Q: How does the starting antibody Fv sit on its target, a CRM domain-containing protein?

Target: MLTSKQRAKLKSIASTADTIGQIGKLGLNDTTYEQVSQALAARELVKYRVLETCPLSPREAAELLAEKTGAQVVQVIGSRIVLYRPNPEKPVIQL

Starting design: VH: QVQLVQSGAEVKKPGASVKVSCKASGYTFTSSGINWMRQAPGQGLEWMGQINSNTGKPTYADKFQGRVTFTLDTSISTAYMELSRLRSDDTAVYYCARMVYDLSTHVLESIWGQGTLVTVSS VL: DVVMTQSPLSLPVTLGQPASISCRSSQSLNELNLNTQLHWYLQKPGQSPQLLIYEISKRASGVPDRFSGSGSGTDFTLKISRVEAEDVGVYYCMQDEGERDTFGQGTKLEIK

Co-folded model of the target and the binder:
Amino acid sequence: MLTSKQRAKLKSIASTADTIGQIGKLGLNDTTYEQVSQALAARELVKYRVLETCPLSPREAAELLAEKTGAQVVQVIGSRIVLYRPNPEKPVIQL
Amino acid sequence: QVQLVQSGAEVKKPGASVKVSCKASGYTFTSSGINWMRQAPGQGLEWMGQINSNTGKPTYADKFQGRVTFTLDTSISTAYMELSRLRSDDTAVYYCARMVYDLSTHVLESIWGQGTLVTVSS
Amino acid sequence: DVVMTQSPLSLPVTLGQPASISCRSSQSLNELNLNTQLHWYLQKPGQSPQLLIYEISKRASGVPDRFSGSGSGTDFTLKISRVEAEDVGVYYCMQDEGERDTFGQGTKLEIK
């Protein structure tokens, strides 16, 4: 479980992180879960923009992705979502 | 079975408006946007835009901005496309379509209406 | 907007032979986008378009395995390993990256 201090640090990192991709009109499926899992394995923290054409709200998309990939939702602000999943084999982010 | 059934063919004069309906027949649990396309005689497909069926917010292709309006009536599972200030080059078959991904079967389906011919002639 | 350019625009094929259709985008499609990028449709004579391939390489429901899609960046390909009579029609690539979709011009496949 992330402490309050760790979550605050993640939100600080998230505020300057680049959006790596978008979630479009087709929403999410099994291949998108695998893509996000691979991105999390490489980066530990990922930011996506949920397009207005997407059938899922930003919060719905964030919660579904977190459930399917074993990630935690760090932030949902406007159309952007941030997920975190540590990779002990290749750590990137120090909390 | 899920179908999209469109209103019938229309003949309009230049300057008029047309409103095409697209009614979902059958039942689906998956919600996606309704896309609108057109195809002029002998020509390719052209995307006009979509409406998010959850928020009701439309997105229009630049070419149609200011002339087209998408609406929903969720009580009768119907989407509408209205195109105003018609010109002869608006003569086309107009399609509605939605994409449905079933999370339990992992299959994407594309469901298209039968098309509505709109003829604009002077 | 992203311009999609197909080649060839006309594709006569002998029954039972392979066919290949190219689609090139004016901008590189972002591989990290989720559930978007590039799709292929078939419009058979007198019918509404139907989805064949979505997300570059995934076959839609009911699409035979003789259809395959591939590609990345700006270059994408639809292949039919053995053309059958029912494959006649116009093939369109379409990108839906971002909020605006665009179609290629279409490739008319005919049996010669």

A: CDR-L1 lies against target Gln22 and the helix around Thr32, CDR-H3 covers Leu26 and Asp30, and CDR-H2 follows the loop from Glu52 to Pro55. Both chains meet target Lys25.

All structures and effects here come from comparing computed interfaces, not from measurement. H: and L: mark the binder's heavy and light chains, and target residues have no prefix. Numbering is sequential along each chain.

Q: H:Leu103 has no steady contact, and L:Glu97 grazes Gln22. Does H:L103H with L:E97D weaken binding?

A: No, it strengthens predicted binding, and this becomes the running best. H:His103 brushes Leu28, Asn29 and Tyr33, while the L:Asp97 backbone hydrogen-bonds to Gln22. H:Tyr101 also gains a bond to Asp30. Either substitution could be responsible.

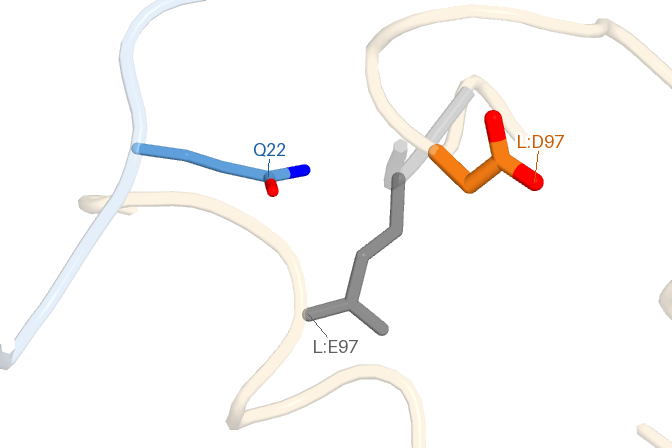
L:E97D beside Gln22, with the old side chain gray, the new one orange and the target blue. Throughout, dashed lines are the polar contacts of just the one model drawn; a bond that most other predictions lack is treated as absent in the text.

Q: L:Asn35 rests against Thr31. Is complex formation favoured or disfavoured by L:N35Y?

A: Neither, as modelled, so asparagine stays. Tyrosine hydrogen-bonds to Asn29 and lies against Thr31 and Thr32, suggesting room for a ring but no benefit.

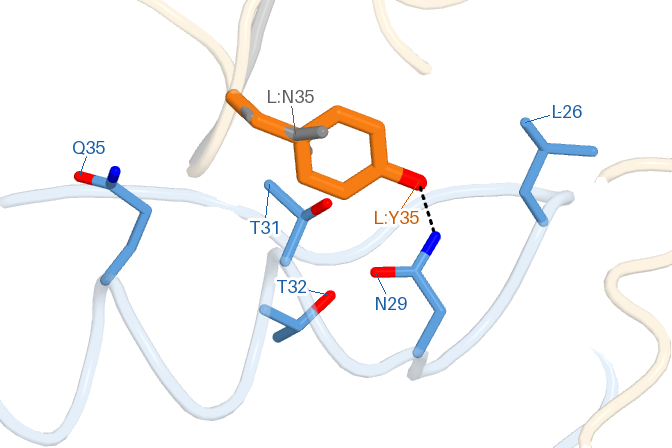
L:N35Y among Leu26, Asn29, Thr31, Thr32 and Gln35.

Q: The L:Leu32 backbone hydrogen-bonds to Gln22. If I introduce L:L32M, does binding go down?

A: No, predicted binding holds steady, and leucine stays. Methionine keeps that bond, which needs no particular side-chain group.

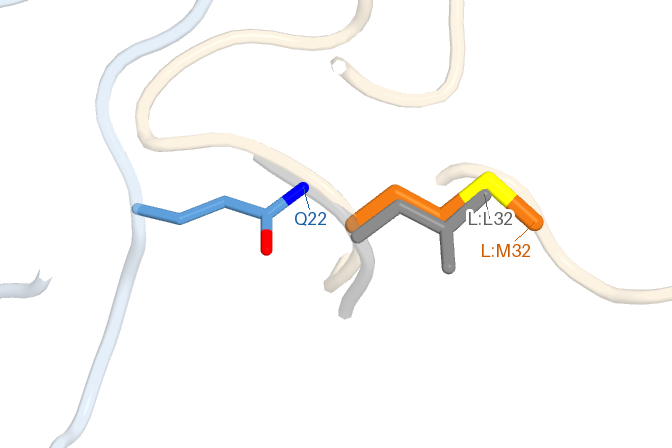
L:L32M beside Gln22.

Q: L:Asn33 hydrogen-bonds to Gln22, and L:Leu34 nestles against Thr32 and Tyr48. Does L:N33D with L:L34G strengthen the hold?

A: No, modelled binding gets weaker, and the pair is dropped. L:Asp33 contacts Thr32 and the Gln22 backbone, but L:Gly34 only skims Gln35. Lost hydrophobic packing is a plausible cause, though the new charge may also matter.

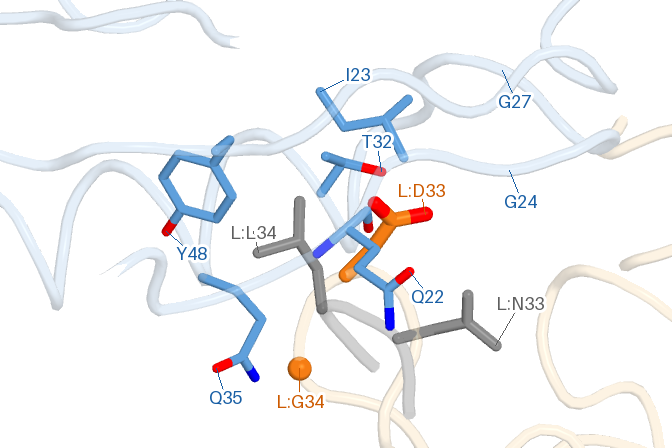
L:N33D and L:L34G with Gln22, Thr32, Gln35 and Tyr48.

Q: L:Asn33 bonds to Gln22, and the L:Gly98 backbone to Thr53. Does L:N33Q with L:G98F weaken binding?

A: Yes, it is predicted to, so neither is kept. L:Gln33 touches Gln22 without the hydrogen bond, and L:Phe98 finds no lasting partner. The larger residues may disturb closely spaced polar contacts.

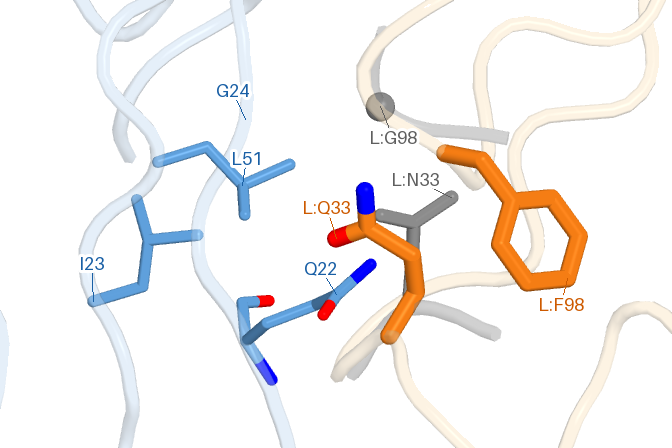
L:N33Q and L:G98F with Gln22, Ile23, Gly24 and Leu51.

Q: H:Ser31 just reaches Pro55. Is complex formation favoured or disfavoured by H:S31T?

A: Neither; predicted formation is unaffected, and serine stays. Threonine touches Pro55 just as lightly, so its extra methyl seems to add nothing.

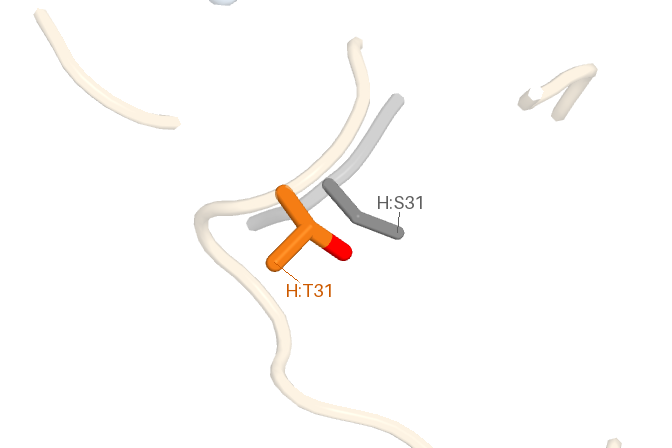
H:S31T, with no target residue close enough to draw.

Q: L:Lys58 hydrogen-bonds to Thr31, and the L:Asp97 backbone to Gln22. If I introduce L:K58N and L:D97G, does binding go down?

A: Yes, computed binding drops, and the running best stands. L:Gly97 keeps the backbone bond, but L:Asn58 loses Thr31. Shorter reach could explain this, as could a looser CDR-L3, where L:Gly98 loses its bond to Thr53.

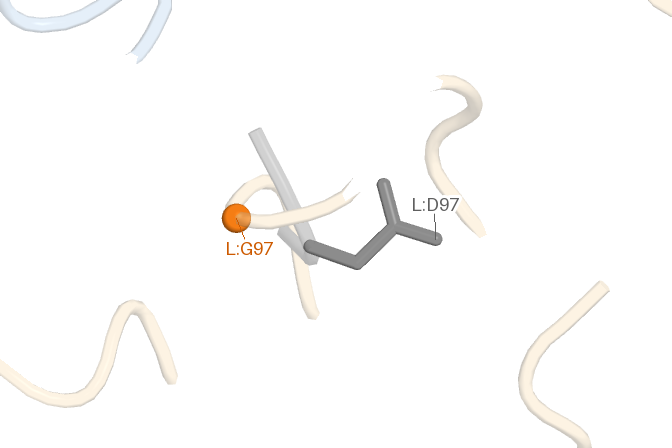
L:D97G, with no target residue within drawing range.

Q: H:Asn35 hydrogen-bonds to Lys25. Does H:N35Y strengthen the hold?

A: No, predicted binding stays roughly where it is, and asparagine remains. Tyrosine leans on Lys25, which gains a hydrogen bond from H:Gln50 and a salt bridge with L:Asp96, perhaps compensating for the lost bond.

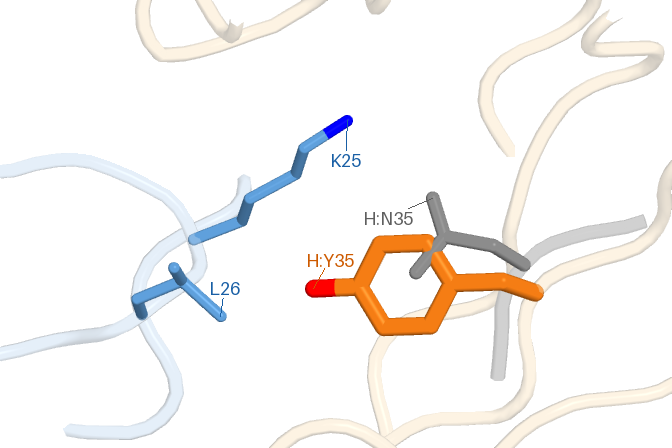
H:N35Y beside Lys25 and Leu26.

Q: L:Leu32 meets Gln22 through its backbone. Does L:L32S weaken binding?

A: No, modelled binding looks unaffected, and leucine stays. Serine makes no steady contact, so even that backbone bond appears dispensable.

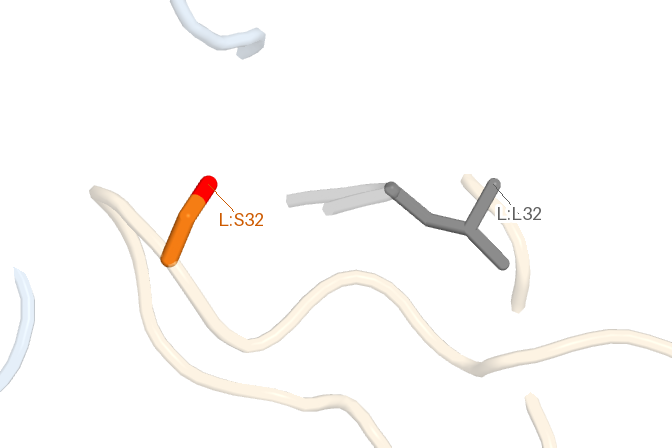
L:L32S, with the old binder laid onto the new pose and no target residue near enough to draw.

Q: H:Tyr101 lies against Asn29 and Asp30, hydrogen-bonding to the latter, while L:Glu99 grazes Leu51 and Thr53. Is complex formation favoured or disfavoured by H:Y101R with L:E99D?

A: Strongly disfavoured in the prediction, so both are dropped. The variant cannot be placed reliably on the target, leaving no contacts to interpret. Losing the tyrosine's packing is only one possibility.

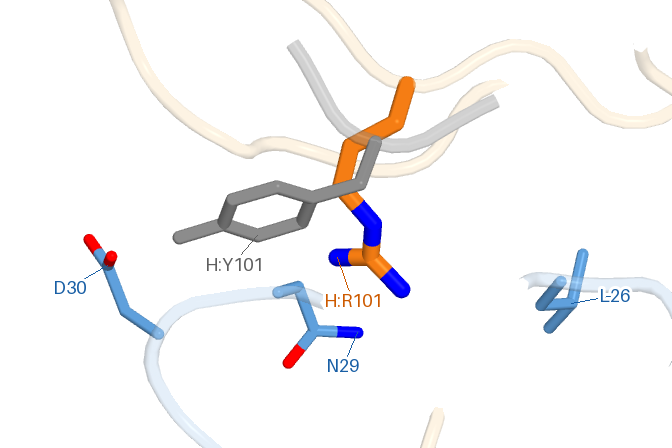
H:Y101R with Leu26, Asn29 and Asp30.

Q: H:Leu108 brushes Leu26, and L:Thr36 has no steady contact. If I introduce H:L108M and L:T36P, does binding go down?

A: No, predicted binding goes up, and both enter the running best. H:Met108 settles against Leu26, and H:His103 against Tyr33. Flexible methionine may fit the leucine better, while L:Pro36, with no steady contact itself, may stiffen CDR-L1. Their contributions cannot be separated.

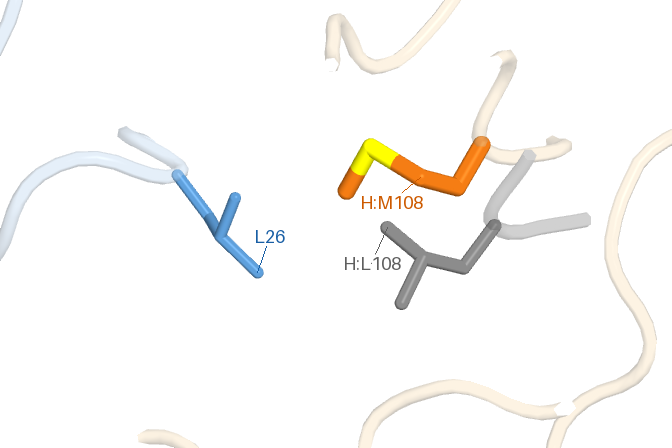
H:L108M beside Leu26.

Q: L:His39 lightly touches Leu26. Does L:H39F strengthen the hold?

A: Yes, it strengthens modelled binding and is carried forward. Phenylalanine presses against Leu26, and L:Gly98 gains a backbone bond to Lys25. A nonpolar ring probably suits the leucine better than polar histidine does.

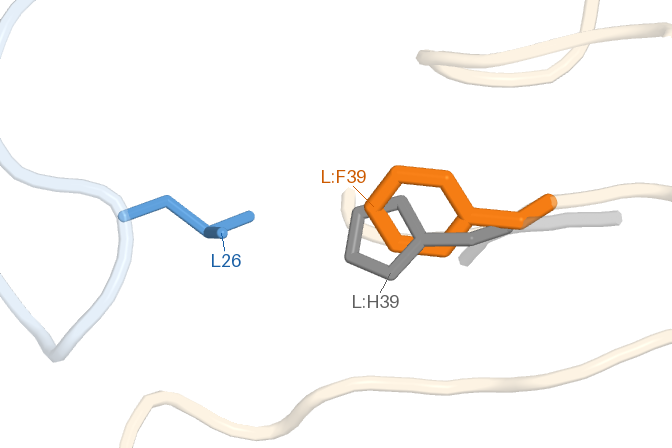
L:H39F beside Leu26.

Q: H:His103 now rests on Tyr33 and hydrogen-bonds to it, while H:Met108 only grazes Asn29. Does H:H103L with H:M108L weaken binding?

A: Yes, in the prediction, so histidine and methionine stay. Neither leucine keeps a steady contact. Losing Tyr33 is a likely cost, since a leucine side chain cannot hydrogen-bond, but the pair does not isolate it.

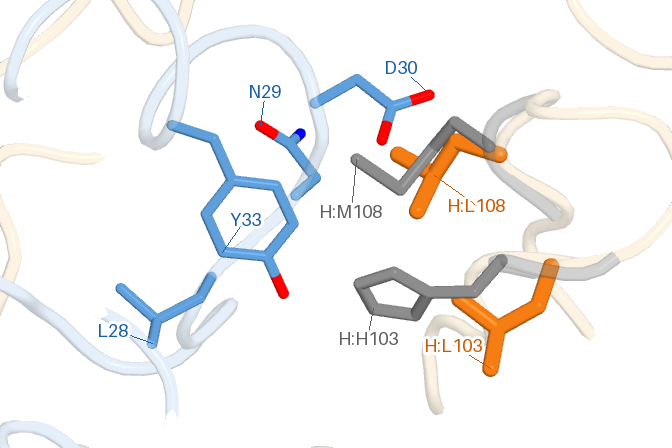
H:H103L and H:M108L with Leu28, Asn29, Asp30 and Tyr33.

Q: H:Val100 has no lasting target contact. Is complex formation favoured or disfavoured by H:V100I?

A: Neither, as computed, and valine stays. Isoleucine also lacks a partner. H:His103 loses its hydrogen bond to Tyr33, suggesting that this bond alone is not decisive.

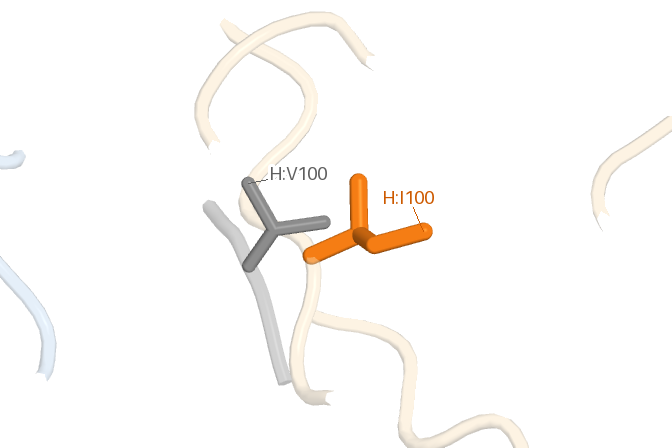
H:V100I, with no target residue close enough to show.

Q: H:Gln50 lies against Lys25 and Thr53, and H:His106 hydrogen-bonds to Asp30. If I introduce H:Q50W and H:H106G, does binding go down?

A: Yes, predicted binding drops sharply, and neither is kept. H:Trp50 touches the same residues, but H:Gly106 gives up Asp30, and H:Lys57 no longer rests on Glu52. Both the missing histidine and tryptophan's bulk could contribute.

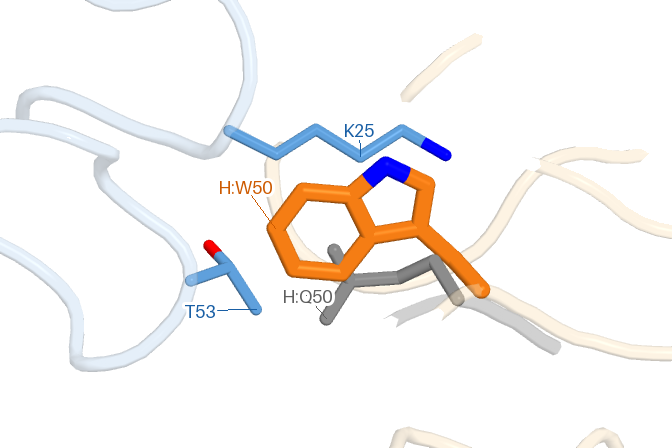
H:Q50W with Lys25 and Thr53.

Q: H:Thr30 skims Pro55, and H:Asn52 hydrogen-bonds to the backbone of Glu52 and Cys54. Does H:T30R with H:N52T strengthen the hold?

A: No, expected binding gets weaker, so the running best stands. H:Arg30 finds no steady partner, and H:Thr52 only brushes the loop. Threonine probably cannot reproduce the amide's bonding geometry, although arginine may share the blame.

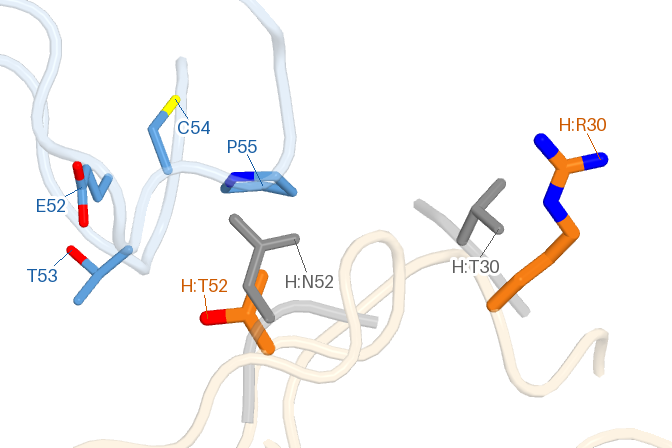
H:T30R and H:N52T with Glu52, Thr53, Cys54 and Pro55.

Q: L:Asp96 sits against Lys25 and Leu26, and L:Glu99 against Thr53. Does L:D96P with L:E99D weaken binding?

A: Yes, the predicted loss is large, and both are dropped. L:Asp99 bonds to Thr53 and the Lys25 backbone, but L:Gly98 loses its bonds to both, and L:Pro96 hardly reaches Lys25. Proline may distort the loop. However, both variants containing L:E99D fare much worse, so it remains suspect too.

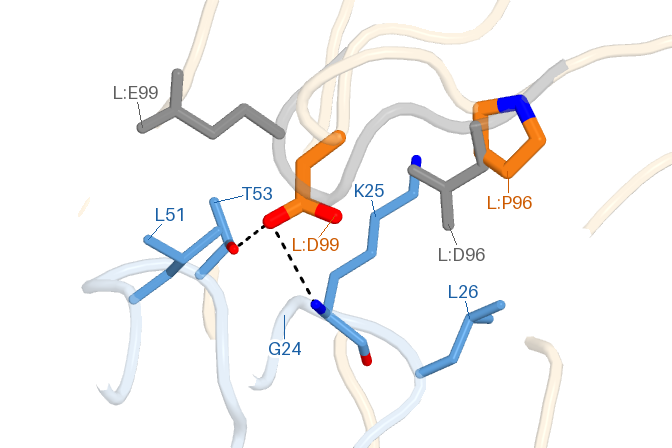
L:D96P and L:E99D with Gly24, Lys25, Leu26, Leu51 and Thr53.

Q: L:Glu55 hydrogen-bonds to Asn29 and Thr31. Is complex formation favoured or disfavoured by L:E55Y?

A: Disfavoured, as modelled, so glutamate stays. Tyrosine bonds to Asn29 and touches Leu26 and Thr31, but the Thr31 hydrogen bond goes. L:Asn35 loses its Asn29 bond and H:His103 loses Tyr33, suggesting that the ring unsettles a polar network.

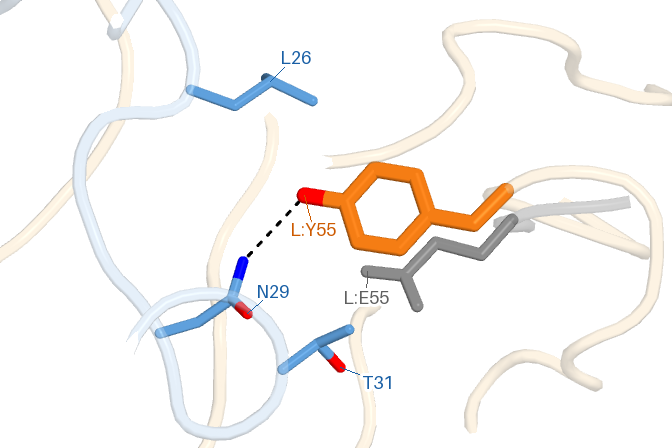
L:E55Y with Leu26, Asn29 and Thr31.

Q: Which design ranks highest, and what does this target want?

A: The variant carrying H:L103H, H:L108M, L:T36P, L:H39F and L:E97D ranks highest. Its predicted binding is far better than the start's, with moderate confidence in the modelled interface.

Its sequence: VH: QVQLVQSGAEVKKPGASVKVSCKASGYTFTSSGINWMRQAPGQGLEWMGQINSNTGKPTYADKFQGRVTFTLDTSISTAYMELSRLRSDDTAVYYCARMVYDHSTHVMESIWGQGTLVTVSS VL: DVVMTQSPLSLPVTLGQPASISCRSSQSLNELNLNPQLFWYLQKPGQSPQLLIYEISKRASGVPDRFSGSGSGTDFTLKISRVEAEDVGVYYCMQDDGERDTFGQGTKLEIK

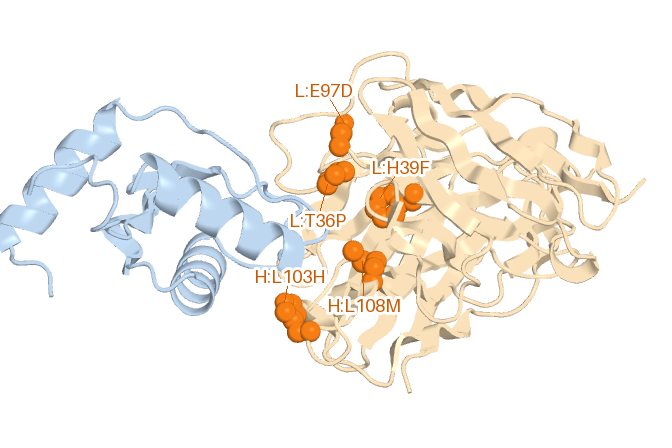
The whole complex, with the target pale blue, the binder pale orange and side chains that differ from the start as orange spheres.

A: The predictions favour nonpolar packing around Leu26, from L:Phe39 and H:Met99, surrounded by polar contacts. Only the phenylalanine's benefit is isolated; the other retained substitutions are supported in pairs.

Lys25 takes a salt bridge from L:Asp101, with L:Asp96 and a small L:Gly98 alongside. Asp30 and Tyr33 suit rings that can hydrogen-bond: H:Tyr101, H:His106 and H:His103. Thr31 suits the long polar side chains of L:Glu55 and L:Lys58. Short amides at H:Asn52 and L:Asn33 serve the Glu52 loop and Gln22 respectively, while L:Leu34 supplies hydrophobic bulk against Thr32 and Tyr48.

The substitutions tried at H:Ser31, H:Asn35, H:Val100, L:Leu32 and L:Asn35 make little predicted difference. The predictions argue against tyrosine in place of L:Glu55 and, on paired evidence only, against trimming contacting side chains or putting proline or bulk into CDR-L3 beside Lys25.